The binder covers a patch of adenylate kinase from Alistipes, an enzyme that transfers phosphate between adenine nucleotides. This surface combines helices and loops, with nonpolar side chains and exposed backbone set among arginines.

Target sequence: MINIVLFGAPGCGKGTQAQRLKEHYGIDHVSTGEVIRDEIRRGTELGRSMEQYIREGRLAPDEIVIGMIANYVAGHKEAKGCIFDGFPRTTVQAEEFDRILAGHGLKVDIMVDIHVPEEELVKRILLRGKDSGRADDASEEVIRGRLDVYRKQTAVVADYYASQNKYASVDGVGTMDEVFGRIAAVIDGLK

Starting binder, a 63-residue minibinder: MTKEDVLYDQYEKFRDEVDEIMKANGVEEVEDIAESPALKDLLALLKKKGALEEFREALIDAQ

The predicted pose of the binder on its target:
Amino acid sequence: MINIVLFGAPGCGKGTQAQRLKEHYGIDHVSTGEVIRDEIRRGTELGRSMEQYIREGRLAPDEIVIGMIANYVAGHKEAKGCIFDGFPRTTVQAEEFDRILAGHGLKVDIMVDIHVPEEELVKRILLRGKDSGRADDASEEVIRGRLDVYRKQTAVVADYYASQNKYASVDGVGTMDEVFGRIAAVIDGLK
Amino acid sequence: MTKEDVLYDQYEKFRDEVDEIMKANGVEEVEDIAESPALKDLLALLKKKGALEEFREALIDAQ
């Protein structure tokens, strides 16, 4: 039973790695977006509340997302484990996530943070923009601003799990196989 | 994807229009749009541009 919190900045290859980890370990992969879309589709009370926030262009309070994750965990108690993608994103969410899992005799085993240096991410994002015909100093400044905000927001969750010795930063530069091997080495080291 | 990523994507797509919305509402940073009256104006812009559903899908992933 292995529960993993998977992090990585846009462009780091997180989705590809999550799919490979799912197949290799036989565990589930759940994104917050998938949980939300399912709750909205089913017309649950939380789904209707979330739908209103989305319609208004807003983020919902942590309690709504936490409640949706709690429902997911309660409905998937028979899984071999799960890769959680996009949750938790705040210290409040991380604390409540630990409580939800503990209520089912489960825990987060590790937070894996796929690290790509900012300069490499900027290059990758600018290259995509060049293909669309737009790359200038203003675009780079906006990109760096986005990455800075991302880094600050993820640092609080990383600190939370690091305080429990449940944090691993993995070098995300290399081939898909090289990066997968680094992630798998971390997970296998937990056994 | 973060909530800020979703807002910055719209800023890059519709830079001049978003700048006007920010100026009209006294908003200095793109990420501050979400906590201000500018958000209503942004949604109206996105609807006019046919980008509102794409924005809402991205916002789901940012929750």

All structures and binding effects here are model predictions, not experimental findings. Each mutant is built on the baseline, the best design so far, and compared with it.

## Position 39

Problem: Binder L39 only grazes target E56, G57 and R58. What does L to R at position 39 do?

Solution: Predicted binding is essentially unchanged, and the baseline stays. The arginine hydrogen-bonds to the backbone of target E56 but also lies against R58, where like-charge repulsion may cancel the benefit.

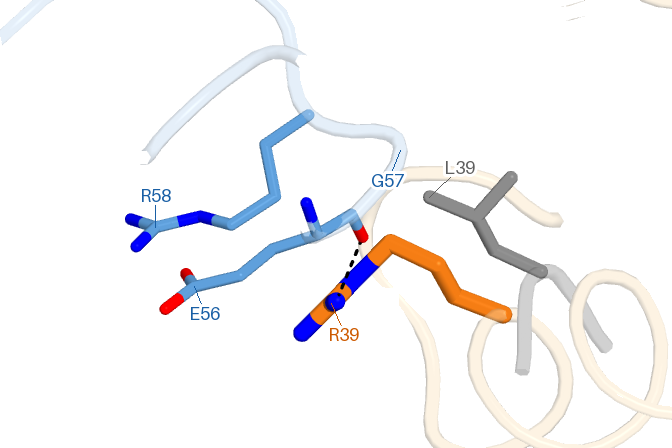
L to R at position 39 near target E56, G57 and R58, with the old side chain gray, the new one orange and target residues blue. These views use one predicted model apiece and draw its polar contacts as dashes; only those that persist from model to model count as bonds in the text.

## Positions 9 and 43

Problem: Binder D9 forms a salt bridge with target R146, and binder L43 rests on E56 and G57. How do D to T at position 9 and L to H at position 43 fare?

Solution: The pair is predicted to diminish binding and is dropped. Threonine finds no lasting partner, and histidine touches E56 but not G57. Either change could be responsible.

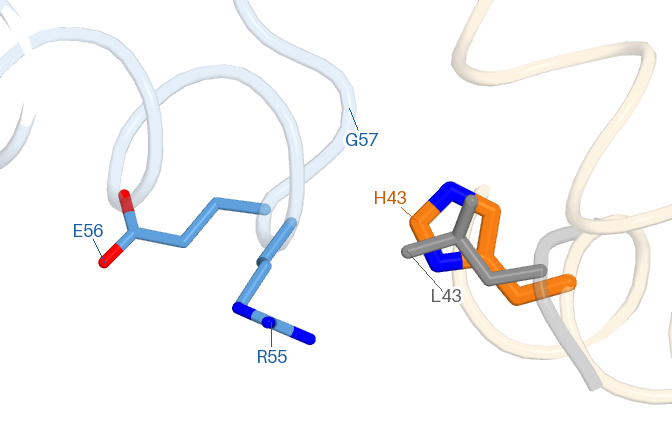
L to H at position 43, with target R55, E56 and G57.

## Position 3

Problem: Binder K3, in the first helix, leans on target L59. What follows from K to Q at position 3?

Solution: Predicted binding is stronger, and this mutant becomes the baseline. Glutamine keeps the L59 contact and hydrogen-bonds to the backbone of target G57, while binder F55 also settles against G57. A closer fit to this loop may explain the gain.

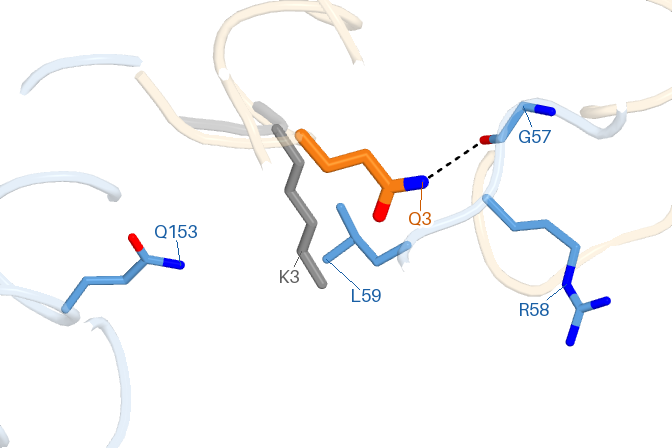
K to Q at position 3, with target G57, R58, L59 and Q153.

## Positions 4, 8, 15 and 43

Problem: Binder E4 touches target V149, Y8 lies along V142, G145 and R146, R15 meets A138, and L43 meets E56. What if we combine E to P at position 4, Y to F at position 8, R to H at position 15 and L to F at position 43?

Solution: The combination is computed to be unfavorable and is discarded. Binder P4 and F8 keep the old contacts, but H15 scarcely reaches target A138, F43 shifts to R55, and F55 leaves G57. Proline may also strain the helix, though no single cause is isolated.

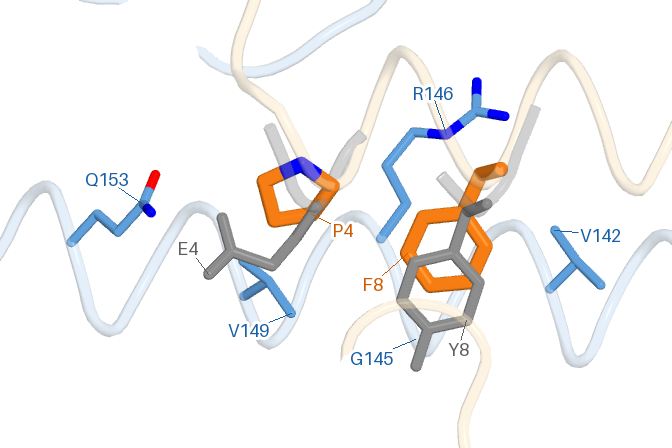
Y to F at position 8 and E to P at position 4, with target V142, G145, R146, V149 and Q153.

## Positions 3, 4, 37 and 56

Problem: Binder Q3 contacts target G57 and L59, E4 touches V149, P37 has no regular partner, and R56 meets I54 and hydrogen-bonds to the R55 backbone. What comes of Q to K at position 3, E to A at position 4, P to G at position 37 and R to K at position 56?

Solution: Predicted binding holds about level, so the baseline remains. Lysine at position 3 makes the G57 hydrogen bond here, so that bond is not unique to glutamine. Binder A4 still touches target V149, while K56 keeps only I54. Gains and losses may offset each other.

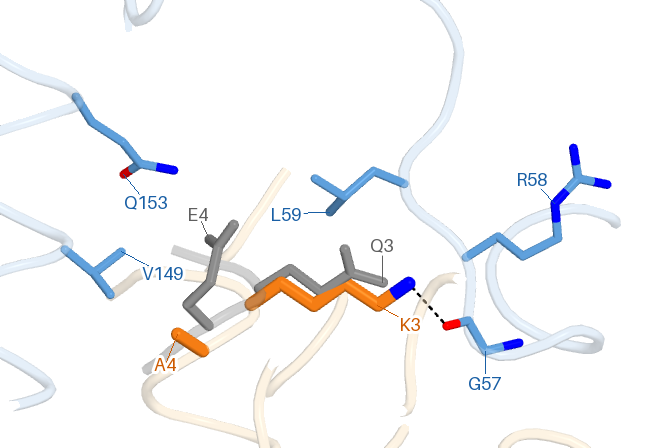
Q to K at position 3 and E to A at position 4, with target G57, L59 and V149.

## Positions 9 and 29

Problem: Binder D9 pairs with target R146, while binder E29 sits in a loop without steady target contact. How do D to N at position 9 and E to N at position 29 compare?

Solution: There is no clear predicted change, and neither is kept. Binder N9 hydrogen-bonds to target R146, suggesting that a neutral polar group can replace the charge.

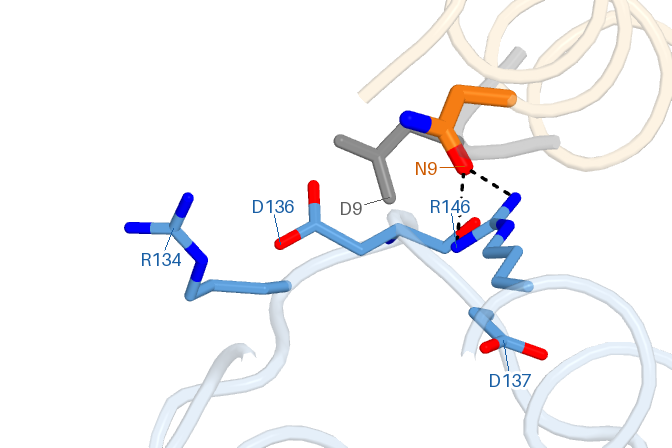
D to N at position 9, with target R134, D136, D137 and R146.

## Positions 5 and 62

Problem: Binder D5 forms a salt bridge with target R146, and binder A62 brushes L59 and R89. What happens with D to Y at position 5 and A to D at position 62?

Solution: A large predicted loss rules this mutant out. It has no reliable placement on the target, so contacts cannot tell us which mutation matters.

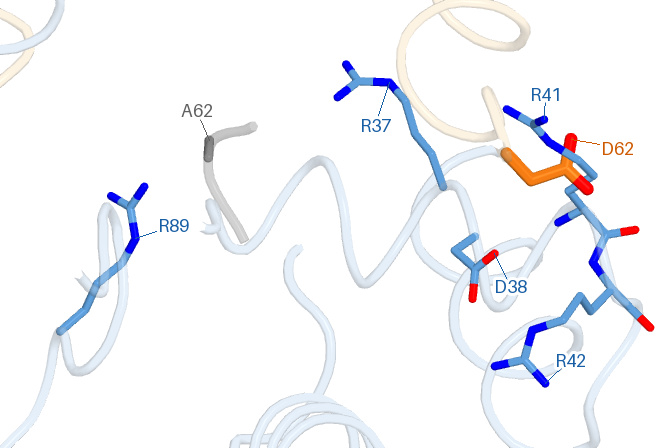
A to D at position 62, overlaid on the baseline's pose, with target R37, D38, R41, R42 and R89.

## Position 62

Problem: Binder A62 lies just within reach of target L59 and R89. What about A to Y at position 62?

Solution: Predicted binding is much weaker, and alanine stays. Tyrosine adds no real contact, while binder M1 loses its backbone hydrogen bond to target R89 and binder L59 leaves target I54 and R58. The ring may disturb how its neighbors sit.

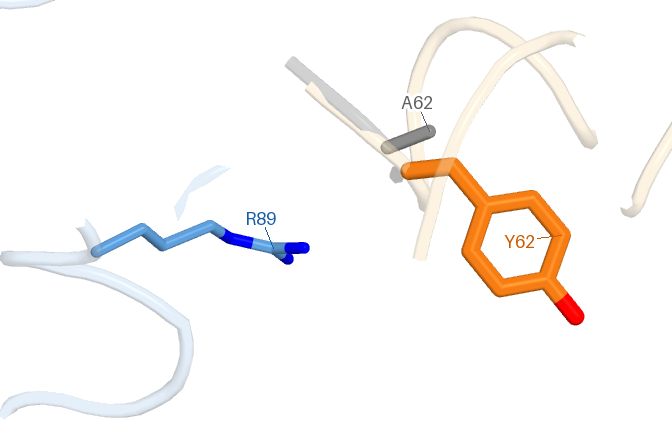
A to Y at position 62, with target R89.

## Position 55

Problem: Binder F55 rests against target G57. What is the effect of adding a hydroxyl through F to Y at position 55?

Solution: The mutation is computed to be unfavorable and is not retained. Tyrosine gains a hydrogen bond to the G57 backbone, but binder Y8 loses target G145 and binder Y11 loses V142. The new bond may come at the cost of fit elsewhere.

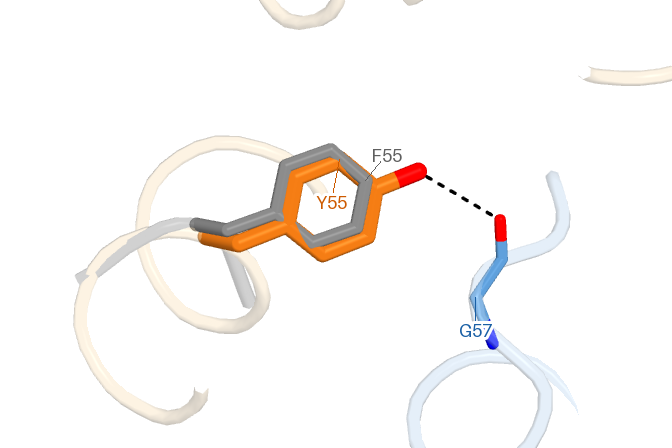
F to Y at position 55, with target G57.

## Position 61

Problem: Binder D61 forms a salt bridge with target R37, and its backbone hydrogen-bonds to R89. How does D to P at position 61 fare?

Solution: Predicted binding is sharply reduced, with no dependable pose, and aspartate stays. Proline removes the charge and probably distorts the end of the last helix.

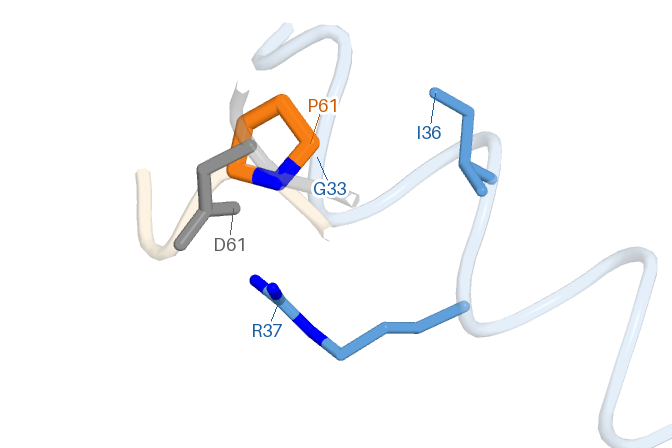
D to P at position 61, with target G33, I36 and R37.

## Position 11

Problem: Binder Y11 sits against target V142. What does Y to S at position 11 do?

Solution: It is predicted to diminish binding greatly and is rejected. No trustworthy complex emerges. Serine is probably too small to cover the valine, and the ring may also support the binder's fold.

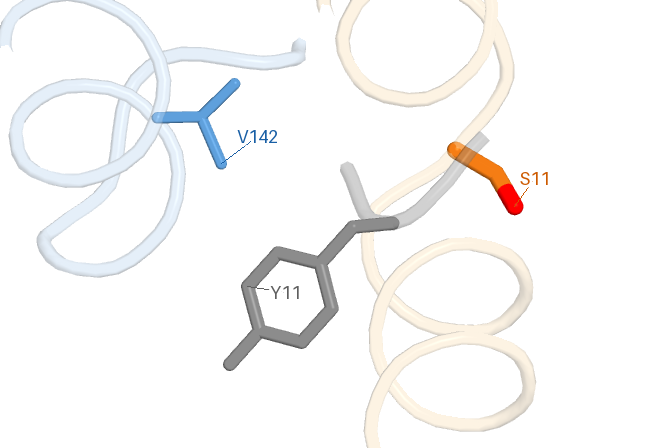
Y to S at position 11, overlaid on the baseline's pose, with target V142.

## Positions 15 and 60

Problem: Binder R15 touches target A138, and binder I60 nestles among G33, I36, R37 and I54. What results from R to Y at position 15 and I to V at position 60?

Solution: The predicted loss is large, and the baseline stands. The mutant's placement is too uncertain to read contacts from, and neither mutation can be blamed alone.

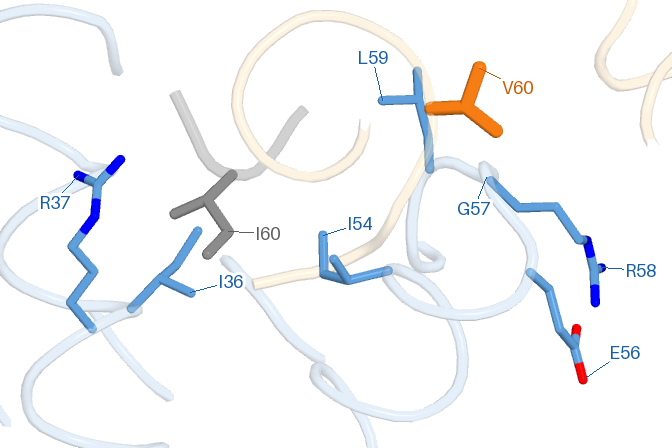
I to V at position 60, overlaid on the baseline's pose, with target I36, R37 and I54.

## Position 12

Problem: Binder E12 hydrogen-bonds to target S139 and touches V142. What about E to L at position 12?

Solution: Predicted binding is about the same, so glutamate remains. Leucine only skims target V142 and R146, suggesting that the S139 bond contributes little.

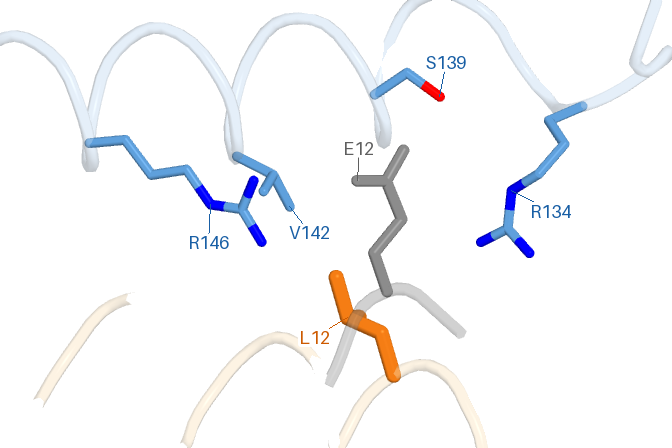
E to L at position 12, with target R134, S139, V142 and R146.

## Positions 9, 12, 60 and 63

Problem: Binder D9 pairs with target R146, E12 meets S139 and V142, and I60 sits among G33, I36, R37 and I54. Binder Q63 touches target I36, M50, I54 and L59 and hydrogen-bonds to the R58 and A60 backbones. How do D to E at position 9, E to M at position 12, I to V at position 60 and Q to N at position 63 fare?

Solution: Predicted binding is weaker, and none is kept. Binder E9 and V60 retain their partners, but M12 loses target S139, and N63 loses I54 and the R58 bond. Asparagine's shorter reach is one plausible cause.

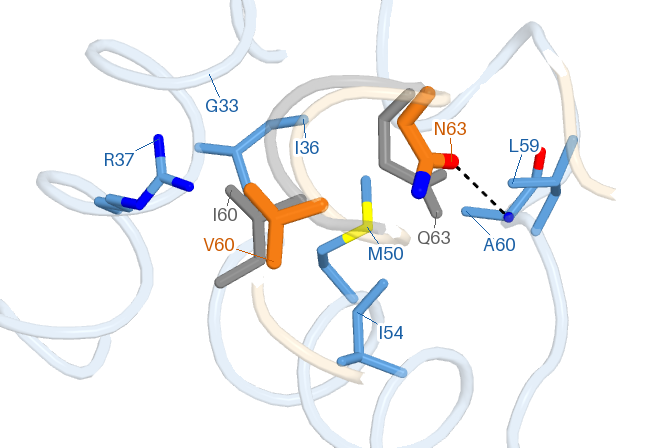
Q to N at position 63 and I to V at position 60, with target I36, R37, M50, I54, L59 and A60.

## Positions 4 and 10

Problem: Binder E4 touches target V149, and binder Q10 has no lasting target contact. What follows from E to A at position 4 and Q to K at position 10?

Solution: The pair is predicted to boost binding and forms the new baseline. Alanine keeps V149 and lysine stays off the target, while binder D9 loses its salt bridge and F55 leaves target G57. Contacts do not explain the gain, though both new residues suit a helix.

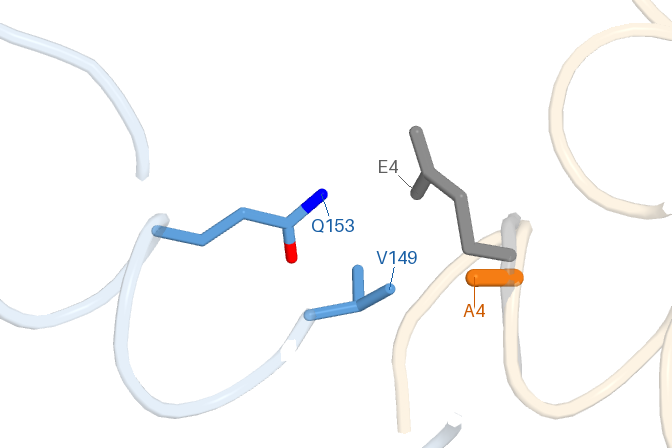
E to A at position 4, with target V149 and Q153.

## Positions 25, 31, 48 and 51

Problem: Binder E31 grazes target V149, while N25, K48 and A51 have no steady target partners. What comes of N to H at position 25, E to P at position 31, K to E at position 48 and A to E at position 51?

Solution: Predicted binding is improved, and all are carried forward. The new residues add no direct contacts, while binder E12 gains target V142 and D5 loses its salt bridge with R146. The benefit may be indirect, through the binder's shape or charge.

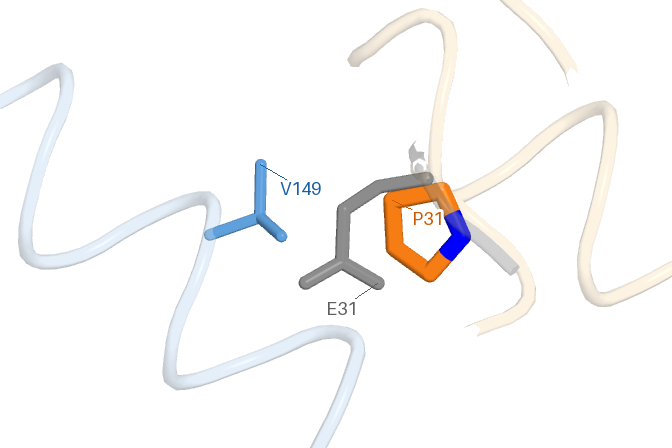
E to P at position 31, with target V149.

## What the target wants

This last mutant is the best overall, with far stronger predicted binding than the start and a confidently modelled interface.

Final binder: MTQADVLYDKYEKFRDEVDEIMKAHGVEEVPDIAESPALKDLLALLKEKGELEEFREALIDAQ

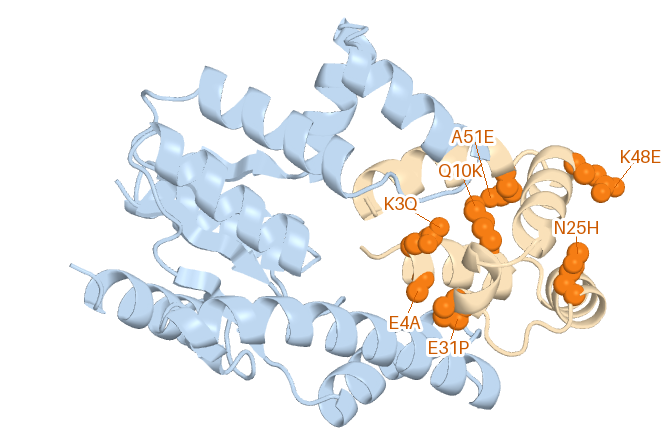
The final complex, with the target pale blue, the binder pale orange and side chains that differ from the start as orange spheres.

The predictions favor two contact regions. In the binder's first helix, aromatic Y8 and especially Y11 cover target V142. Q3 hydrogen-bonds to the target's G57 backbone, a small A4 suffices against V149, and an acidic or amide side chain at position 9 meets R146.

At the binder's other end, nonpolar L59 and I60 cover target I54, acidic E57 and D61 pair with target R37, and the long Q63 reaches the R58 and A60 backbones. Most of these are supported by modelled contacts rather than isolated mutations.

The predictions argue against serine at binder position 11, proline at 61, and tyrosine at 55 or 62. An added hydrogen bond brings no assured predicted gain, so preserving the fit of both regions appears to matter more.